Scientist: The binder, a nanobody, covers a patch of helices and neighbouring strands on the Mor transcription activator domain-containing protein of Moraxella osloensis.

The target sequence is: MNKNHTITQVISDKLTDDELAALLPPQVVDIAQFIGYSKALLLVKGMGGVDFAVPRGLTKNRSEREQRLIDAIGVESAKKFMAVFGGERLYVPRCEQLLRELRNRKFCECIDSAVDGGMTQTKAVQKFAYEFGMTERNGYKVLKRHRIGLIVRNFNQSDDRQLSMFDD

The starting nanobody, numbered sequentially like the target, is: EVQLVESGGGLVQPGGSLRLSCAASGRTSSVGVIGWFRQAPGQEREFVALIRLKSGSIDYSDSAKGRFTISRDNAKNTVYLQMNSLKPEDTGVYFCAAILSGPYVKAYWGQGTQVTVSS

What holds them together?

Colleague: All structures and binding effects here are computed, not measured. The binder's CDR3 loop lies across target Q27, D30, I31, F34, F85, L90 and Y91, while framework residues and CDR2 cover F34, A83 and V84. This design is our first baseline.

Scientist: Which binds more tightly, the I99K/S101D candidate or the baseline?

Colleague: The baseline, by prediction. In CDR3, I99 rests against target F34 and S101 grazes E88. The candidate has no reliable placement; charge beside an aromatic ring, or an acid near another acid, could be responsible.

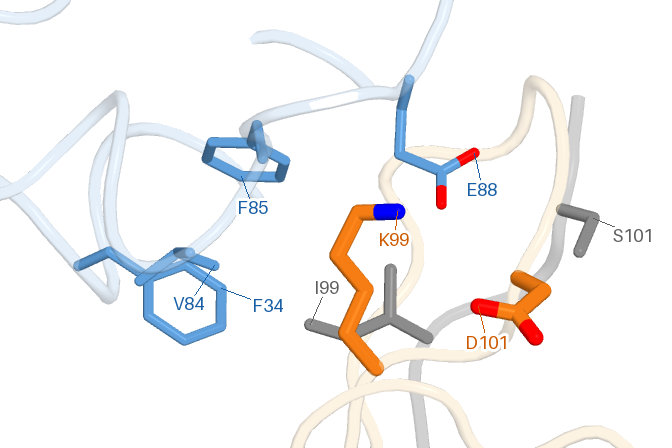
I99K/S101D near target F34, V84, F85 and E88, with old side chains gray, new ones orange and target residues blue. In every panel, a dashed line is a polar contact in that particular model; some don't hold up in repeat predictions, and the text doesn't count them.

Scientist: I58T: good idea or bad idea for binding?

Colleague: Bad idea; predicted binding drops and the pose becomes uncertain. I58, in CDR2, has no lasting target contact, so the contacts don't explain this.

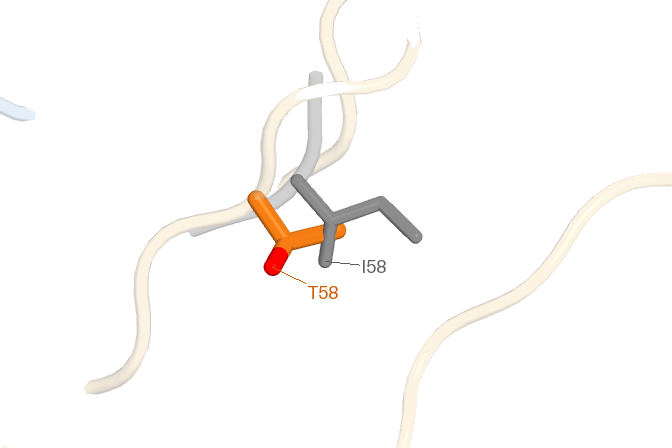
I58T, with no target residue close enough to draw.

Scientist: Does S57G/A107T improve recognition of the target?

Colleague: No, modelled recognition worsens, with no dependable pose. S57 in CDR2 only brushes target R56. A107 in CDR3 sits against F34 and hydrogen-bonds through its backbone to D30, where branched threonine might crowd it.

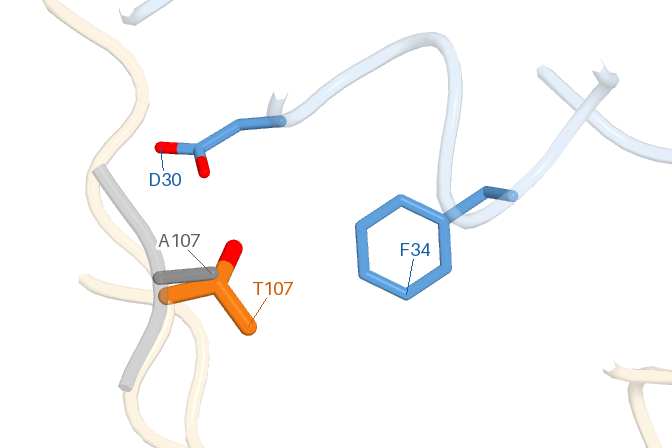
A107T beside target D30 and F34.

Scientist: Does S57P/V105L reduce binding?

Colleague: Yes, it is predicted to. V105 in CDR3 nestles among target Q27, I31, F85 and L90. Leucine may fit differently, or proline may distort CDR2; the unresolved pose cannot tell us.

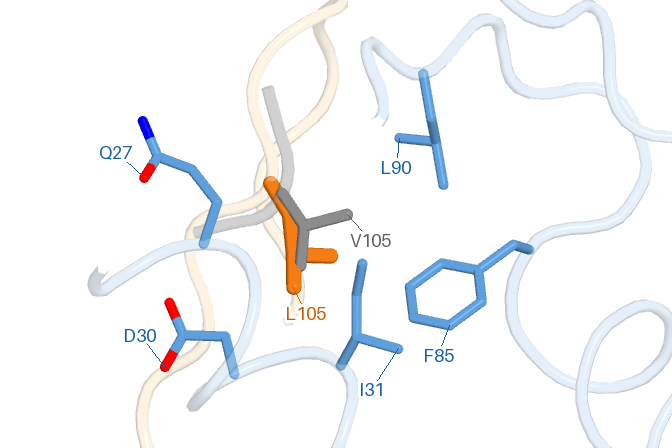
V105L among target Q27, I31, F85 and L90.

Scientist: After P103F/V105S, does the binder attach better?

Colleague: No, it is expected to attach less well, and its position is unclear. Proline may shape CDR3 for its backbone hydrogen bond to target Y91, while serine offers little to the greasy pocket around binder position 105.

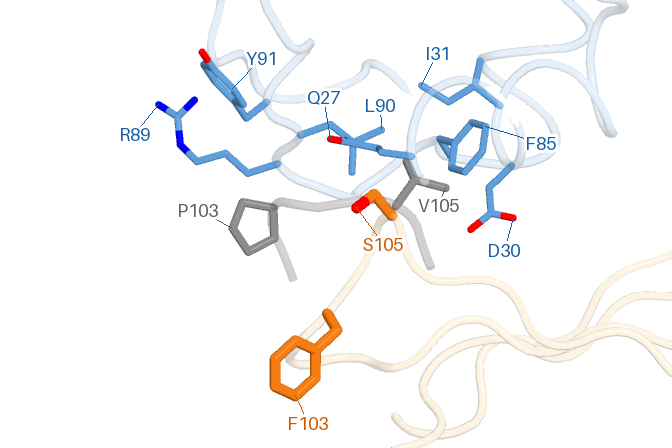
P103F/V105S laid onto the earlier pose, near target I31, F85, L90 and Y91.

Scientist: Compare V105F/K106R with the baseline: which binds more tightly?

Colleague: The candidate, in the predictions, so it becomes the baseline. F105 keeps valine's pocket partners. K106 hardly reaches target D30, whereas R106 forms a salt bridge with it and touches P26. Binder A107 also settles against D30, though Y104 loses target Q27. The charge pairing plausibly helps, but the edits come together.

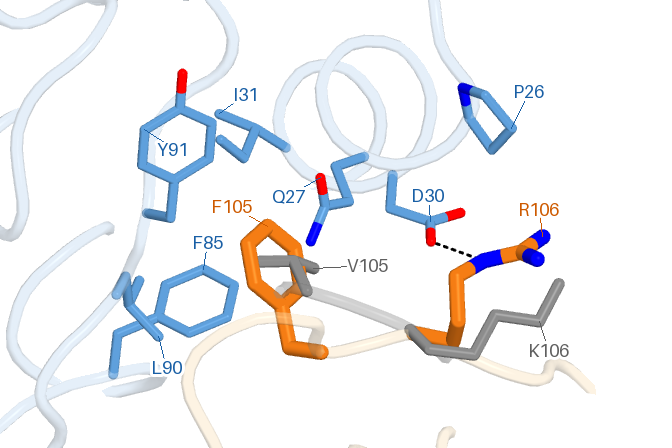
V105F/K106R near target P26, D30, I31, F85 and L90.

Scientist: Is L100N/F105V good or bad for binding?

Colleague: Bad; computed binding falls, without a trustworthy pose. L100 in CDR3 has no regular target partner, and F105 fills the pocket. Either edit could be responsible.

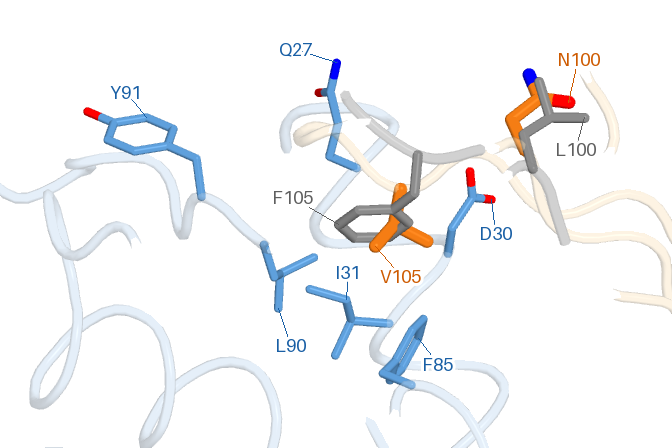
L100N/F105V, with target Q27, I31, F85 and L90.

Scientist: Does F105V alone improve recognition?

Colleague: No, predicted recognition is about unchanged, and the baseline stays. Valine keeps target I31, F85 and L90 and trades Q27 for D30; binder R106 loses P26. This suggests that K106R supplies the earlier gain, and that L100N hurts the previous candidate.

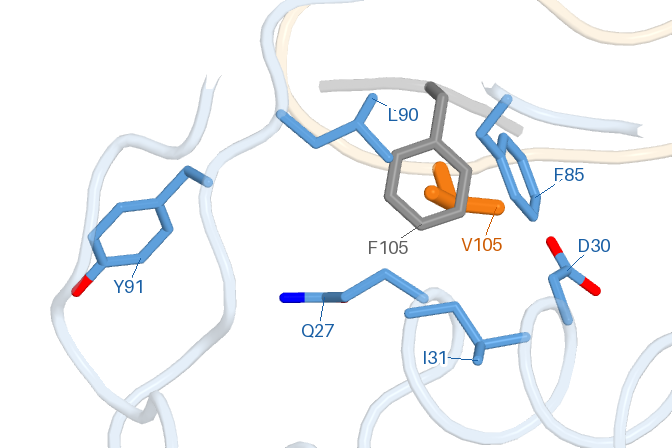
F105V among target Q27, D30, I31, F85 and L90.

Scientist: Does D59H/F105H weaken binding?

Colleague: Yes, sharply in the model, leaving no clear pose. D59 in CDR2 has no steady target contact. Histidine keeps a ring at binder position 105, but may be too polar for that pocket.

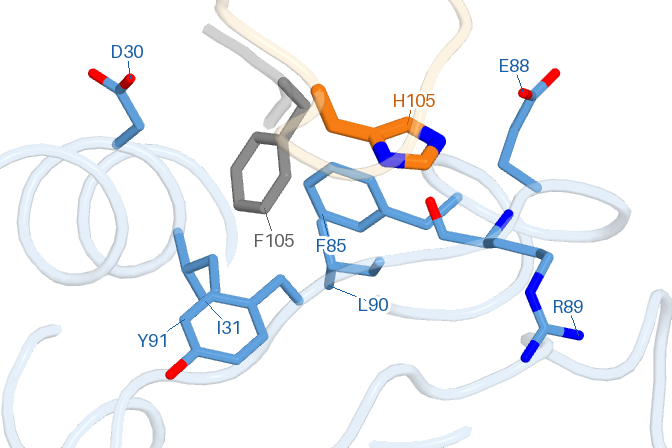
F105H near target I31, F85, L90 and Y91.

Scientist: With P103S/F105T, does the binder attach better than before?

Colleague: No, far less well by prediction, and it cannot be placed reliably. Baseline P103 leans on target L90 besides bonding to Y91. Serine may loosen that loop, while threonine brings a hydroxyl to hydrophobic surroundings.

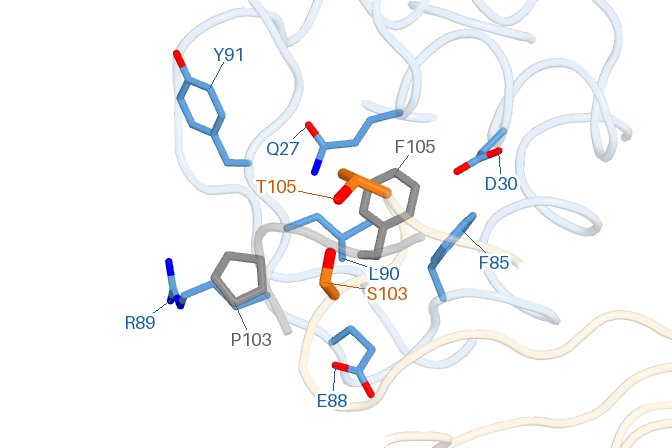
P103S/F105T laid onto the earlier pose, near target F85, L90 and Y91.

Scientist: Which holds on more tightly, R52L/P103W or the baseline?

Colleague: The baseline, by a wide predicted margin. R52 in CDR2 lies near target R56, so removing it should ease repulsion. Yet the pose is unresolved, perhaps because tryptophan disrupts the loop beside target Y91.

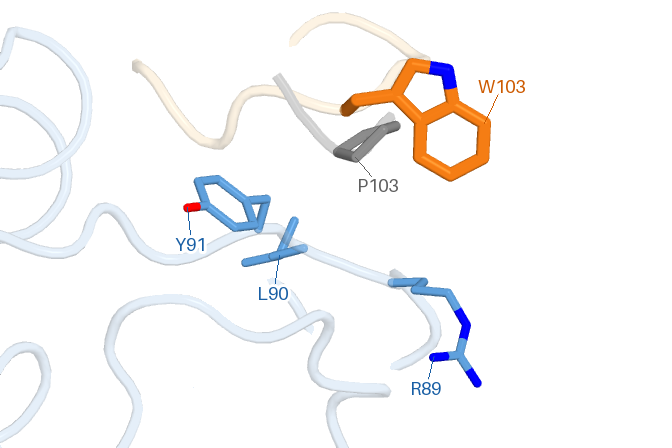
P103W laid onto the earlier pose, beside target R89, L90 and Y91.

Scientist: L50R/F105H: good idea or bad?

Colleague: Bad; expected binding drops steeply, with no settled pose. L50 in CDR2 skims target A83 and V84, which offer arginine no countercharge, and histidine again replaces a hydrophobic pocket residue.

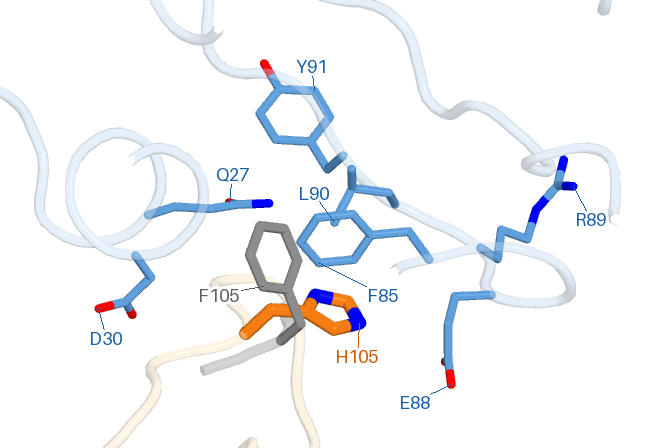
F105H near target Q27, F85, L90 and Y91.

Scientist: Does R52W/P103L confer better recognition?

Colleague: No, modelled recognition is much worse and the placement doubtful. Again the arginine near target R56 and the proline bonded to Y91 go together, so their effects cannot be separated.

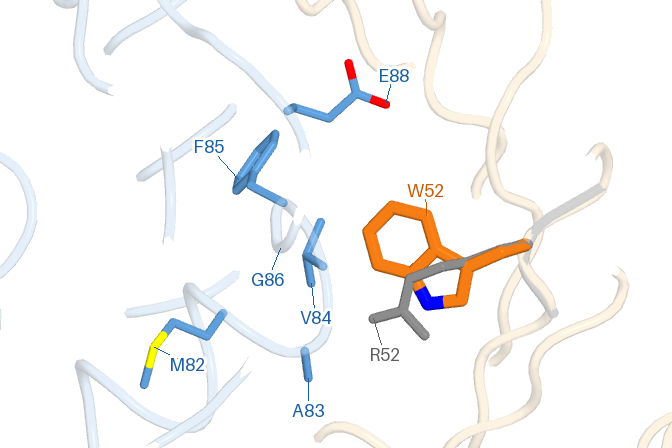
R52W laid onto the earlier pose, near target A83, V84 and G86.

Scientist: Does R52I/A107H reduce binding?

Colleague: Yes, greatly, according to the prediction, and no firm pose emerges. Binder P103 stays this time. Losing R52 may matter itself, or histidine may be too bulky where A107 meets target D30 and F34.

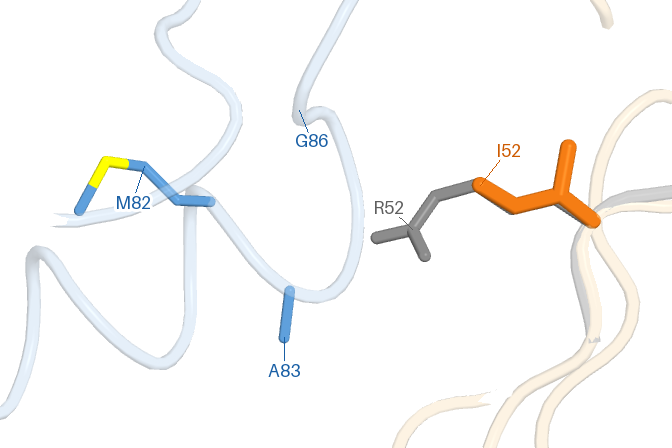
R52I laid onto the earlier pose, near target M82, A83 and G86.

Scientist: Does the binder attach better after I99L/S101A?

Colleague: No, predicted attachment is weaker, the pose uncertain. Baseline I99 contacts target F34, V84 and F85, and S101 just reaches E88. These are mild edits, so isoleucine's exact shape or serine's hydroxyl may matter.

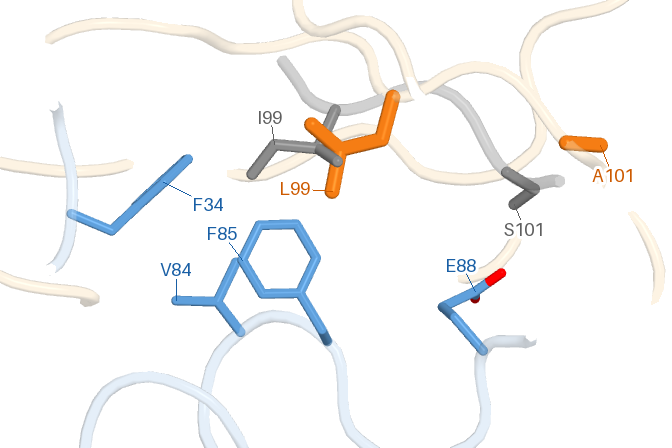
I99L/S101A near target F34, V84, F85 and E88.

Scientist: Between V33R/L100N and the baseline, which binds more tightly?

Colleague: The candidate is predicted to, and becomes the baseline. V33 in CDR1 scarcely touches target V84. Arginine reaches further, hydrogen-bonding to the V84 and G86 backbones and forming a salt bridge with E88. Binder N100, like leucine, lacks steady contacts, so R33 is the likelier contributor, though never tested alone.

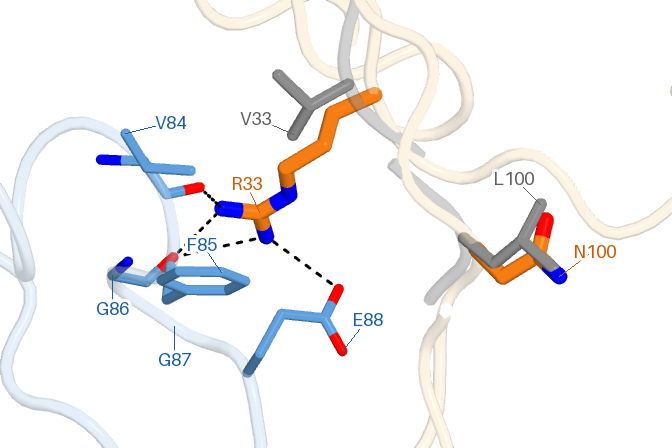
V33R/L100N near target V84, G86 and E88.

Scientist: And F105V on this baseline: good idea or bad?

Colleague: Good; computed affinity rises, and the edit is kept. Valine retains target Q27, I31, F85 and L90 and adds D30, while binder R106 loses P26. The same edit is neutral earlier, so its value apparently depends on the other residues.

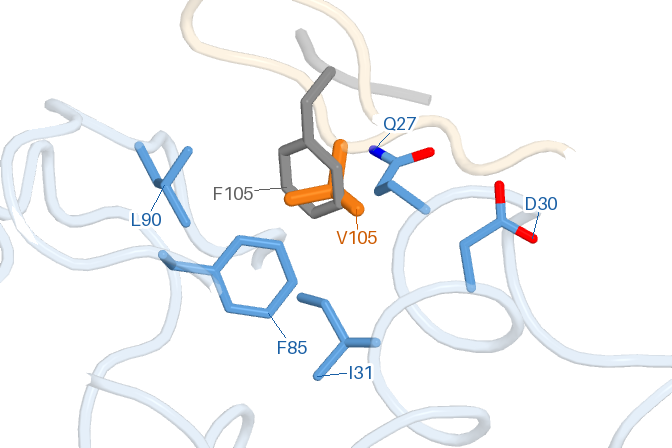
F105V among target Q27, D30, I31, F85 and L90.

Scientist: Does R52M/V105Y improve recognition?

Colleague: No, predicted recognition worsens greatly. M52 lies against target R56 without repulsion, but loses arginine's hydrogen bond to the G86 backbone. Y105 stays in the pocket and bonds to the Q27 backbone, but loses D30. Binder A97 also leaves target F34. The losses may outweigh the new bond.

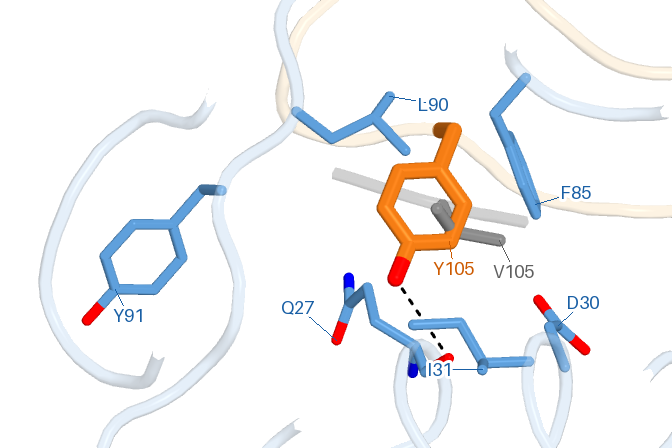
V105Y among target Q27, I31, F85 and L90.

Scientist: Which design is best overall?

Colleague: The one carrying V33R/L100N/K106R, with V105 restored. It is predicted to bind far better than the start, with moderate confidence in its interface.

Its sequence is: EVQLVESGGGLVQPGGSLRLSCAASGRTSSVGRIGWFRQAPGQEREFVALIRLKSGSIDYSDSAKGRFTISRDNAKNTVYLQMNSLKPEDTGVYFCAAINSGPYVRAYWGQGTQVTVSS

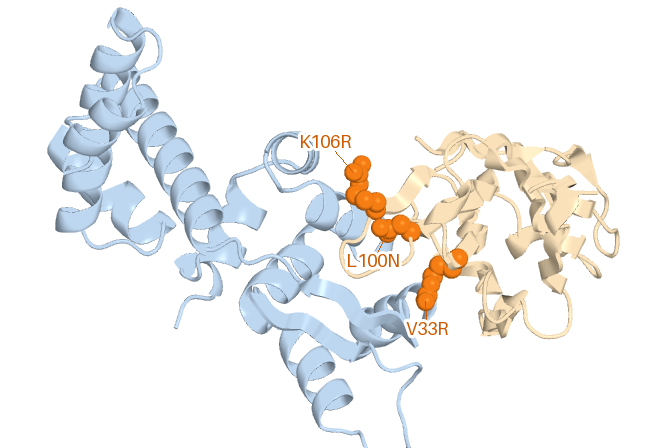
The final complex, target pale blue and binder pale orange, with side chains that differ from the start as orange spheres.

Scientist: What does this target want from a binder?

Colleague: The predictions favor a hydrophobic centre flanked by charge pairs. Binder position 105 suits valine or phenylalanine against target I31, F85 and L90, with valine preferred in the final setting. Binder F37, I99, A107 and W109 surround target F34, while F47 and L50 cover A83 and V84. Arginines at binder positions 33 and 106 meet target E88 and D30, and binder E44 pairs with target K80.

They also favor keeping binder P103, whose backbone bonds to target Y91, and R52, which bonds to G86 despite nearby R56. Polar residues at binder position 105, charge at 50 or 99 and extra bulk at 107 look best avoided. Those cautions come from paired edits, so each remains an inference.